Design review of an antibody Fv against a DUF4232 domain-containing protein

The target is a DUF4232 domain-containing protein from Streptomycetaceae, possibly a single domain of it: MTSNLAISAEHGISGEGMELVHLKNTGSSSCTMHGFAGVDLKNGSDSVSVPRHSGGDVPTVKLAPGEGTDFVLYYPFNNSGGSGYTFTTMVITPPNETHSKTVSASINVPVQNPDDQGSDSGKLYLLAVGGGE

The starting Fv, numbered sequentially along each chain: VH: DVQLQESGPSLVKPSQTLSLTCSVTGDSISRGAWSWIRKFPGNRLEYMGFVFPFLSPGYNPSLKSRISITRDTSKNQYYLDLNSVTTEDTATYYCANANRNYWGQGTLVTVSA VL: DIVLTQSPATLSVTPGNSVSLSCRASQSIKDHLHWYQQKSHESPRLLIKYVSKLQSGIPSRFSGSGSGTDFTLSINSVETEDFGMYFCQQSNKQPNTFGGGTKLEIK

Predicted starting complex, target first:
């Protein structure tokens, strides 16, 4: 299943800590997804697993060949005035899969505990595939 | 198709609060970033701020003491409140989801005694 | 705040000719530079994300290039519907900022 998905990601363009992760069915049959992707943010030996946000929608998504869906990853936006810390890759495992794909990233966070769930403006978490709040 | 529509007063007196509503149809404000952007006379654009699901709003620091962006997902609306306005706040105000290229038509608000 | 300086302020062009519009950032914004068009009496429209990613429905005569602090929007063979204002916007550092705009007008 993972081998039949094209996975890409892009930053929000409003200067916010949001990454939109796209998943496109490149296979020849329809597939379904339900639940949360697994995401690890990495830079060399540094790795952070992104927590799930509970309490939002968790739909079942059906993708015909060529169709896509997405999920949102929120992260602390670096507005500290410093250079911060940058995760350079994401390792993404689709819902109910054990194989992952690695995509390039440029996720810049403040230098204090990037996986710490501190202020409301700086939490790291992801939503379900196709889900919202 | 998605539509965003600004509504609110076209004239506000100095020192009052400017309050605008963005009504969204065809998509849900429960995901993504939803913004207020204004265009001053002379074609200068300013990004005022945005609201996310589950997160505190992000505000332009120049407005931080005066701005509030809130939302009501049950009405699929989000709001701008700008306190203590002056004539320098005269502008056309847009609501937008820039990532999706959704824009309202804009509403001119004049701040005048 | 990151200042985006657009030049020229006004560009007069005969349809069919090609133009380039400049956006210069006061510090590096990597590739977090986006281009908008705003025609008279319309809302802004996103043309290009992240320097060079042309948006759906935007004609291929539009293209973008640059990195770091210097960015260019190019329009090959300008058409009459292209006249209007063009703005760059950065999203690398809060707050988001826009350039002052370039007016593309008929010569």
């Amino acid at each position: 299943m993972t081998s039949n998905l094209a996975i890409s990601a892009e930053h929000g363009i409003s200067g916010e800590g949001m990454e939109l992760v796209h998943l496109k069915n490149t296979g020849s049959s329809s597939c379904t997804m339900h639940g949360f992707a697994g995401v690890d943010l990495k830079n060399g030996s540094d790795s952070v697993s992104v927590p799930r946000h509970s309490g939002g929608d968790v739909p079942t998504v059906k993708l015909a060949p060529g169709e896509g869906t997405d999920f949102v990853l929120y992260y602390p936006f670096n507005n500290s005035g410093g250079s911060g810390y940058t995760f350079t890759t994401m390792v993404i495992t689709p819902p109910n899969e054990t194989h992952s794909k690695t995509v390039s990233a440029s996720i810049n966070v403040p230098v204090q505990n990037p996986d710490d769930q501190g202020s409301d403006s700086g939490k790291l978490y992801l939503l379900a595939v196709g889900g919202g709040e | 198709d998605v539509q965003l529509q600004e509504s609110g007063p076209s004239l506000v007196k100095p020192s009052q609060t400017l309050s605008l509503t963005c009504s969204v149809t065809g998509d849900s404000i429960s995901r993504g970033a939803w913004s207020w952007i204004r265009k001053f006379p002379g074609n200068r654009l300013e990004y005022m701020g945005f609201v996310f699901p589950f997160l505190s709003p992000g505000y332009n620091p120049s407005l931080k003491s005066r701005i509030s962006i809130t939302r009501d997902t049950s009405k699929n609306q989000y709001y701008l409140d700008l306190n203590s306005v002056t004539t320098e706040d005269t502008a056309t105000y847009y609501c937008a989801n820039a990532n999706r290229n959704y824009w309202g038509q804009g509403t001119l608000v004049t701040v005048s005694a | 705040d990151i200042v985006l300086t657009q030049s020229p302020a006004t560009l007069s062009v005969t349809p069919g000719n090609s133009v380039s519009l400049s956006c210069r950032a006061s510090q590096s914004i990597k590739d977090h530079l986006h281009w908008y068009q705003q025609k008279s009496h319309e809302s802004p429209r996103l043309l290009i994300k992240y320097v060079s990613k042309l948006q759906s429905g935007i004609p291929s005569r539009f293209s973008g290039s640059g990195s770091g602090t210097d960015f260019t929007l190019s329009i090959n063979s300008v058409e009459t519907e292209d006249f209007g204002m063009y703005f760059c916007q950065q999203s690398n550092k809060q707050p988001n900022t826009f350039g002052g705009g370039t007016k593309l007008e008929i010569k």

No experimental data support the structures or binding outcomes described here; all are predictions.

Engineered into the starting design, the heavy R31→T mutation greatly loosens predicted binding. The CDR-H1 arginine forms a salt bridge with target D70 and rests against G132, whereas the threonine candidate has no reliable pose. Threonine is short and uncharged, so losing the reach to that carboxylate is a likely cause.

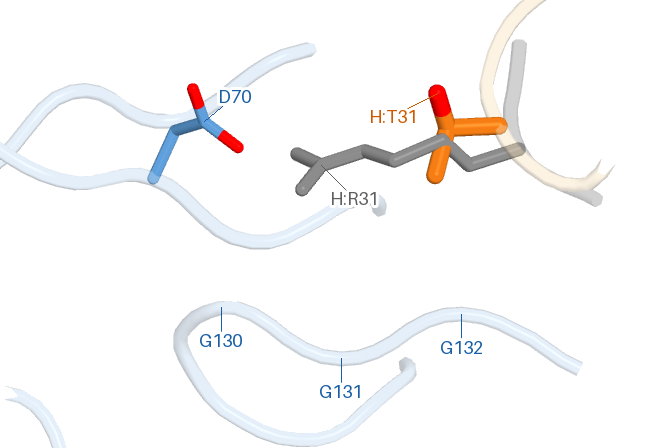
Heavy R31→T overlaid on the earlier pose near target D70 and G130 to G132, with the old side chain gray, the new one orange and target residues blue. Dashes in these pictures mark polar contacts in a single prediction; some don't hold up in repeat predictions, and the text doesn't count them.

With heavy P53→M + light Y50→K, predicted binding weakens sharply. The CDR-H2 proline sits against target Y74 and E133, while the CDR-L2 tyrosine covers H11 and I13 and hydrogen-bonds to the G12 backbone. The candidate cannot be placed with confidence. Both mutations replace a ring with a flexible chain, and either could be responsible.

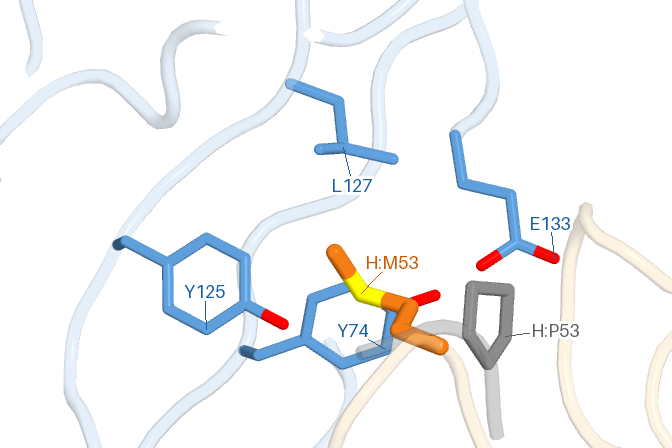
Heavy P53→M overlaid on the earlier pose, with target Y74, Y125, L127 and E133.

For the light N96→T variant, binding probably improves a great deal. In CDR-L3, threonine keeps asparagine's packing against target S14 but gives up its hydrogen bond to that residue's backbone, and heavy Y47 also loses a bond to S14. Meanwhile heavy A33 meets target E16, heavy F54 meets G55, and the light Q94 backbone bonds to N79. The compact, branched side chain may let the interface seat better overall. This candidate becomes the working design.

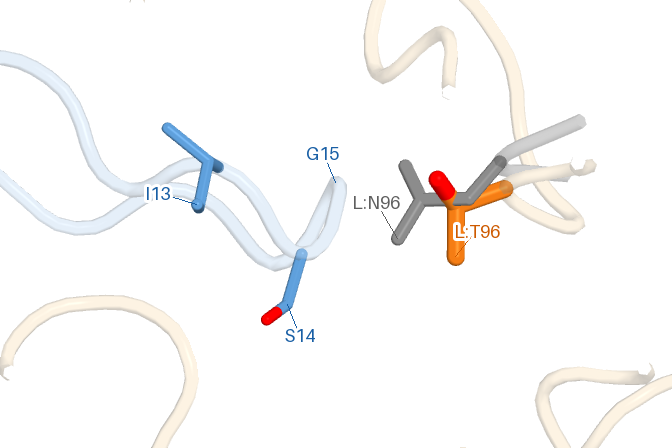
Light N96→T beside target I13, S14 and G15.

When heavy P53→F + light H34→I is modeled, the complex is strongly destabilized. In the working design, the proline lies against target Y74 and E133 with its backbone bonded to Y125, and the CDR-L1 histidine touches I13. No dependable pose emerges for the pair. Replacing proline may alter the loop's shape, and isoleucine may fit poorly against target I13, but the effects cannot be separated.

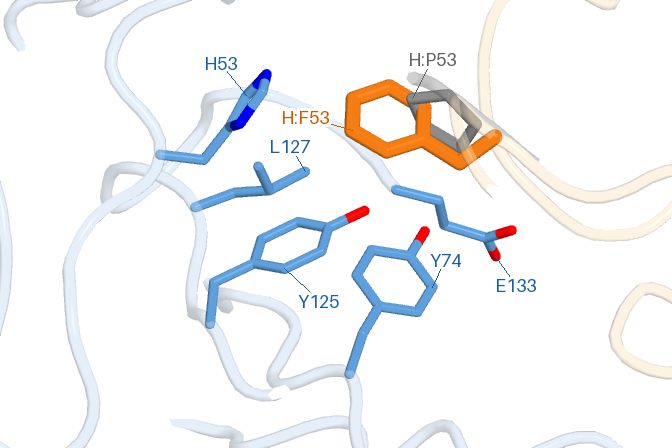
Heavy P53→F with target H53, Y74, Y125, L127 and E133.

The predicted effect of light Q89→W + light K93→E on binding is detrimental. Within CDR-L3, tryptophan retains glutamine's hydrogen bond to the target I13 backbone and adds packing there, while position 93 stays at the fringe near F77 and N79. Light T96 trades packing on target S14 for a hydrogen bond, and heavy L55 replaces heavy P53 against Y74. The bulky indole may shift the fit, though the charge reversal could also contribute.

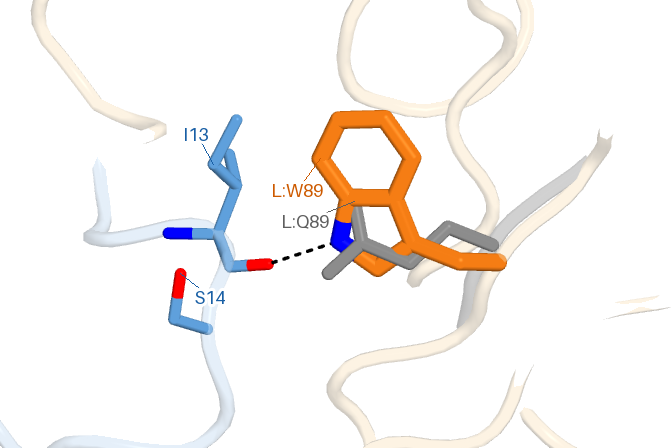
Light Q89→W beside target I13 and S14.

Introduced into the working design, heavy S56→D + heavy P57→T tightens predicted binding. The CDR-H2 serine's hydrogen bond to target D120 disappears, aspartate only grazes Y125, and neither residue at 57 makes a lasting contact. The heavy F54 backbone gains a bond to target E133, while heavy P53 leaves E133 and heavy L55 leaves Y125. An indirect change in loop shape is plausible, although neither mutation can be credited alone. Both are carried forward.

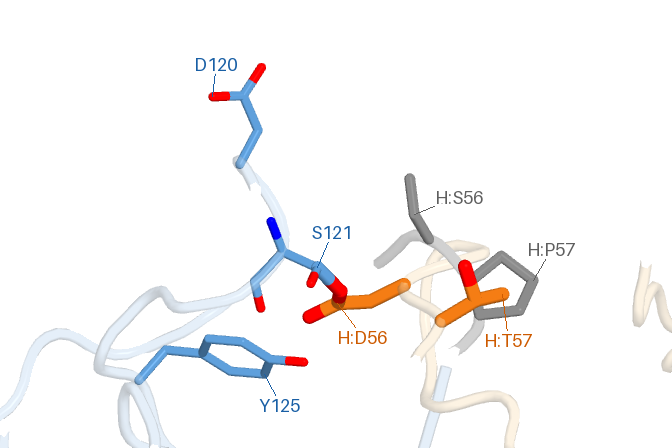
Heavy S56→D + heavy P57→T with target D120, S121 and Y125.

With heavy A33→W, modeled binding weakens. Alanine in CDR-H1 touches target E16, and tryptophan extends that contact to G12 and M18. However, heavy S30 stops packing against target G132 and E133, and the heavy G32 backbone loses its bond to Y74. The large ring seems to gain its own contacts by displacing the rest of the loop.

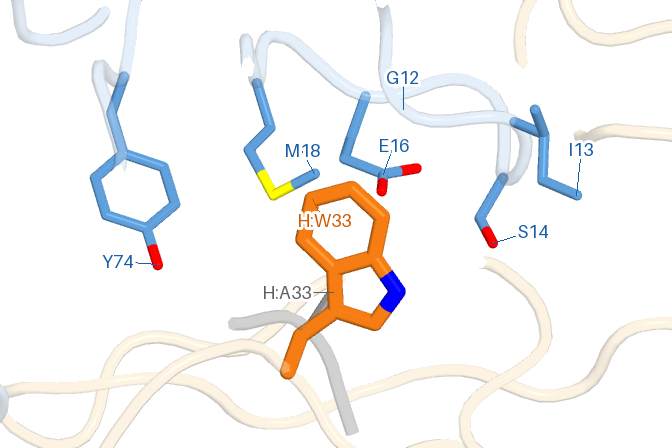
Heavy A33→W among target G12, I13, S14, E16, M18 and Y74.

For the light N92→L variant, binding probably persists about unchanged. Both side chains merely brush target F77, so this CDR-L3 position appears too peripheral for added hydrophobicity to help. New contacts from heavy F52 to target G17 and from light Q94 to N79 bring no clear benefit, and asparagine stays.

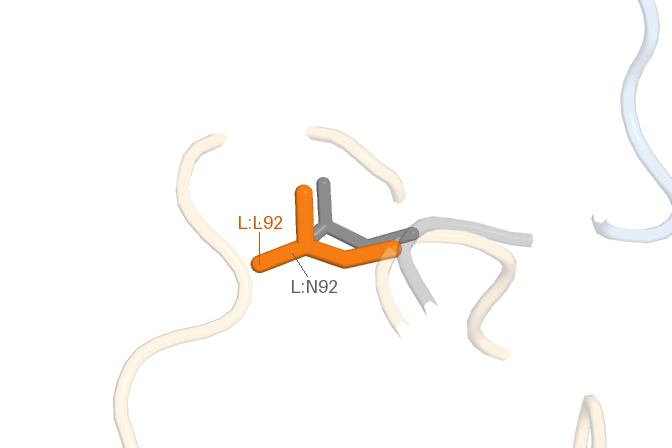
Light N92→L, with no target residue close enough to be drawn.

When heavy F52→S is modeled, the complex is essentially unaffected. The CDR-H2 phenylalanine lies across target E16, M18 and Y74, while serine scarcely reaches Y74, and heavy N99 also loses touch with M18. A new salt bridge from heavy D56 to target K123 may compensate, or the ring may contribute less than its contacts suggest. The working design keeps phenylalanine.

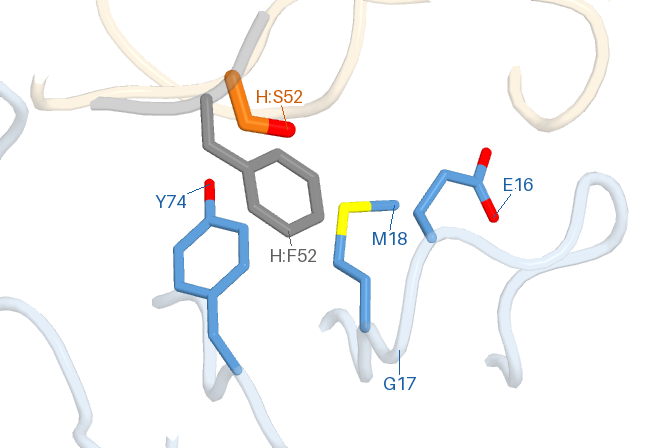
Heavy F52→S near target E16, G17, M18 and Y74.

The computed effect of heavy S30→M on binding is unfavorable. This CDR-H1 serine nestles against target G132 and E133 and shares a backbone hydrogen bond with E133; methionine only skims G56 and L127. Heavy F54 and the heavy R71 salt bridge also disengage from target E133, despite a new bond from heavy R31 to the G131 backbone. The longer, nonpolar chain probably unsettles the target's C-terminal tail.

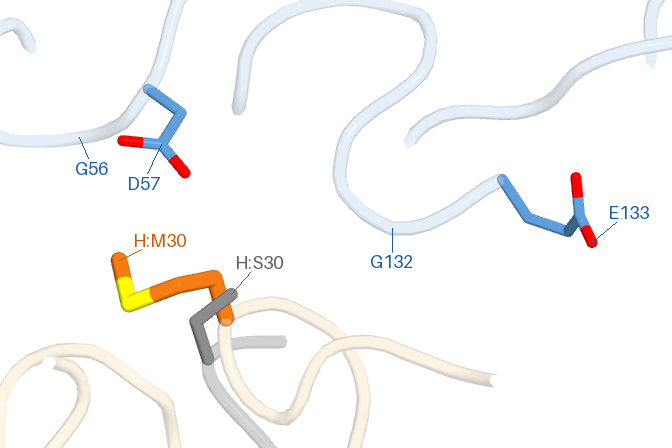
Heavy S30→M near target G56, D57, G132 and E133.

Engineered into the working design, the heavy F50→Y mutation preserves predicted binding. Either ring at this CDR-H2 position rests on target E16, and the added hydroxyl finds no new partner. The substitution appears tolerated but is not adopted.

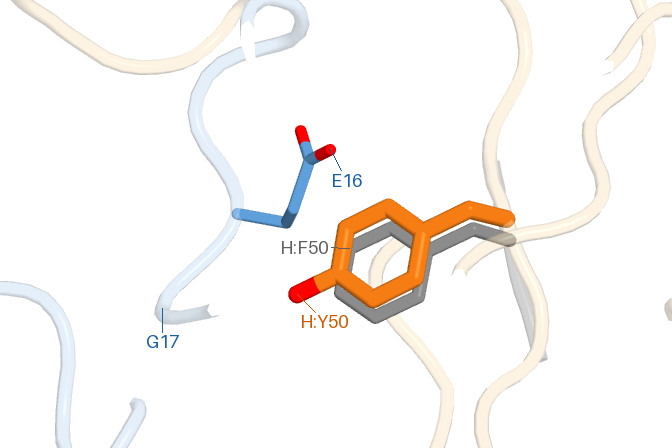
Heavy F50→Y beside target E16 and G17.

With heavy F52→S + light S91→F, predicted binding weakens greatly. Heavy S52 again makes little contact. In CDR-L3, light S91 touches target I13 and S14, whereas phenylalanine reaches H11 and I13. Light H32 and Y50 gain contacts with target H11, but light L46 and K49 come away from I13, and heavy G32 loses its bond to Y74. Since heavy F52→S alone is neutral, the likely cause is the new ring crowding the pocket around target I13, perhaps aggravated by the pairing.

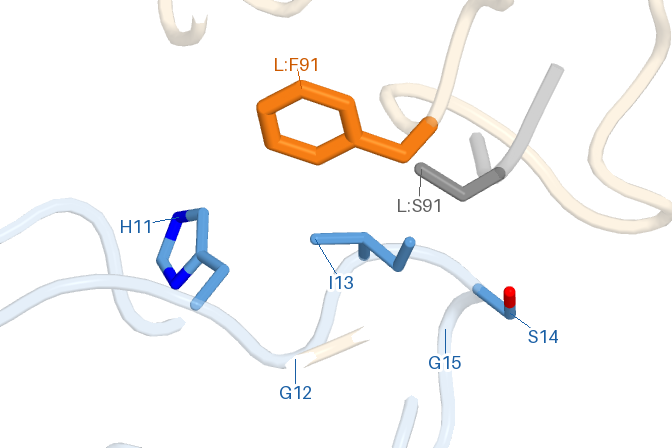
Light S91→F beside the target stretch from H11 to G15.

For the heavy S30→N variant, binding probably holds steady. Asparagine reproduces serine's packing on target G132 and E133 and the backbone bond to E133. Taken with the methionine result, this suggests that a small polar residue suits the site. Serine is retained.

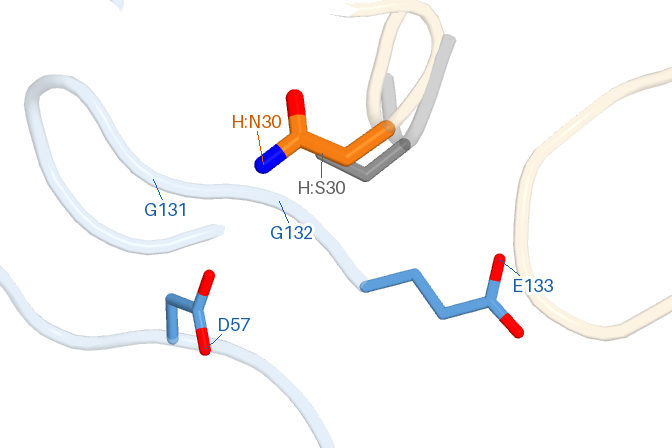
Heavy S30→N near target D57, G131, G132 and E133.

When light Q94→A + light T96→W is modeled, the complex is severely destabilized. The CDR-L3 glutamine hydrogen-bonds to the target G15 backbone, lies against G15, F77 and N79, and bonds to N79 through its own backbone; alanine barely reaches N79. Tryptophan extends threonine's contact with target S14 to G15, yet light Q89 and S91 lose their hold on I13. Both the missing amide and the added bulk could matter.

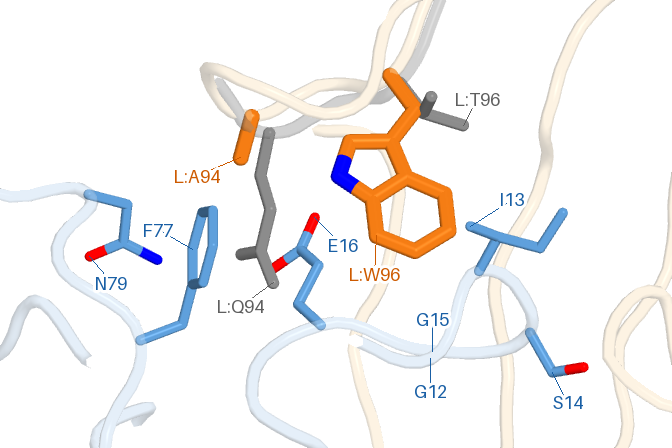
Light Q94→A + light T96→W with target G12 to E16, F77 and N79.

The predicted effect of heavy F54→D on binding is favorable. The CDR-H2 phenylalanine contacts target H53, G55, L127 and E133, with a backbone bond to E133, whereas aspartate touches only Y125. Heavy A33 leaves target E16 to pack on Y74 and takes over the backbone bond to it from heavy G32, while heavy F52 leaves M18. The contacts do not readily explain the gain, though a smaller residue may let CDR-H1 settle against target Y74. The mutation joins the working design.

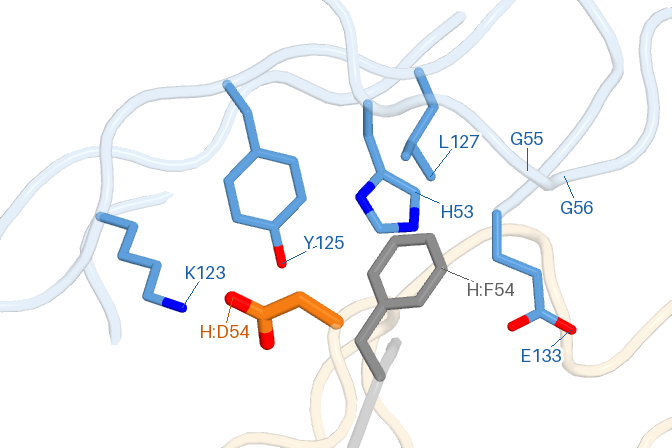
Heavy F54→D with target H53, G55, G56, K123, Y125, L127 and E133.

Built into the working design, heavy D54→F + light Q94→E greatly loosens predicted binding. The restored phenylalanine exchanges aspartate's contact with target Y125 for H53, G55 and E133, and heavy A33 moves from Y74 back to E16. Glutamate still engages target N79 but lacks glutamine's F77 contact and its bond to the G15 backbone. The reversion undoes the previous gain, and the larger loss suggests an added cost from glutamate, which cannot donate a hydrogen bond to a backbone carbonyl.

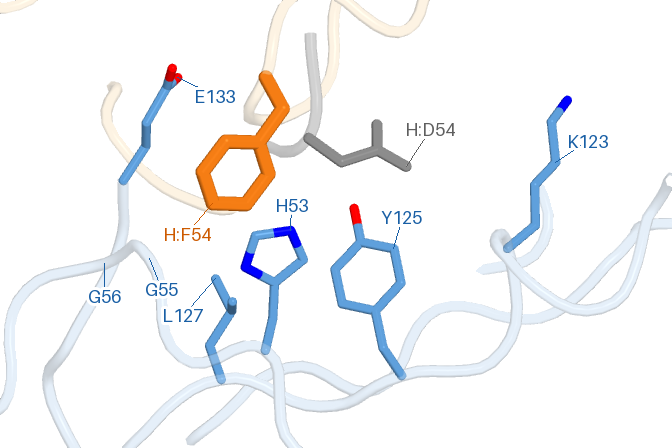
Heavy D54→F with target H53, G55, G56, K123, Y125, L127 and E133.

The best design carries heavy F54→D + heavy S56→D + heavy P57→T + light N96→T. It has a confidently modeled interface and is predicted to bind far better than the start: VH: DVQLQESGPSLVKPSQTLSLTCSVTGDSISRGAWSWIRKFPGNRLEYMGFVFPDLDTGYNPSLKSRISITRDTSKNQYYLDLNSVTTEDTATYYCANANRNYWGQGTLVTVSA VL: DIVLTQSPATLSVTPGNSVSLSCRASQSIKDHLHWYQQKSHESPRLLIKYVSKLQSGIPSRFSGSGSGTDFTLSINSVETEDFGMYFCQQSNKQPTTFGGGTKLEIK

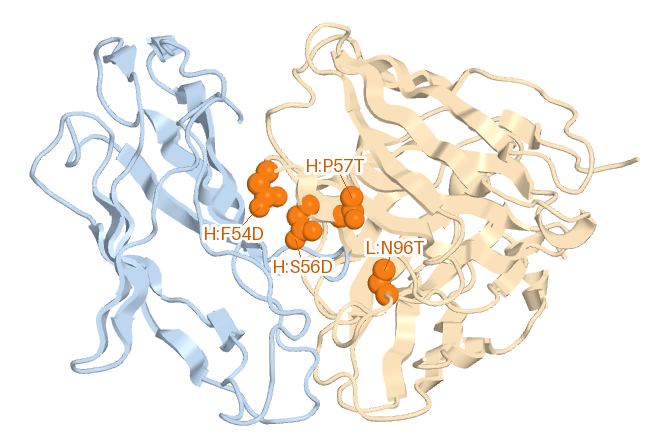
The final complex, with the target pale blue, the binder pale orange and side chains that differ from the start as orange spheres.

The predictions favor a binder that closely surrounds the target loop from G12 to E16. Target I13 is enclosed by light H34, L46, K49, Y50 and S91 and heavy A98, while light Q89 and heavy N99 bond to its backbone. Compact threonine at light 96 suits target S14, and neutral glutamine at light 94 links G15 with F77 and N79. Either phenylalanine or tyrosine serves at heavy 50 against target E16.

The modeled interface also pairs the target's acids with basic residues: D70 with heavy R31 and R100, E133 with heavy R71, and E10 with light K49. Of these, only heavy R31 is tested by mutation, and replacing it with threonine is very costly. Around target Y74, Y125 and the tail, the predictions favor serine or asparagine at heavy 30, alanine at 33, aspartate at 54, and aspartate with threonine at 56 and 57. Heavy P53 is worth keeping, although it is only ever replaced alongside another mutation. Heavy 52 and light 92 appear more forgiving.

The main thing to avoid is added bulk beside the target loop. Candidates with large aromatics at heavy 33 or light 89, 91 or 96 are all predicted to bind less well, though only heavy 33 is tested alone. On this target, a residue's new contacts appear to matter less than whether its neighbors stay seated.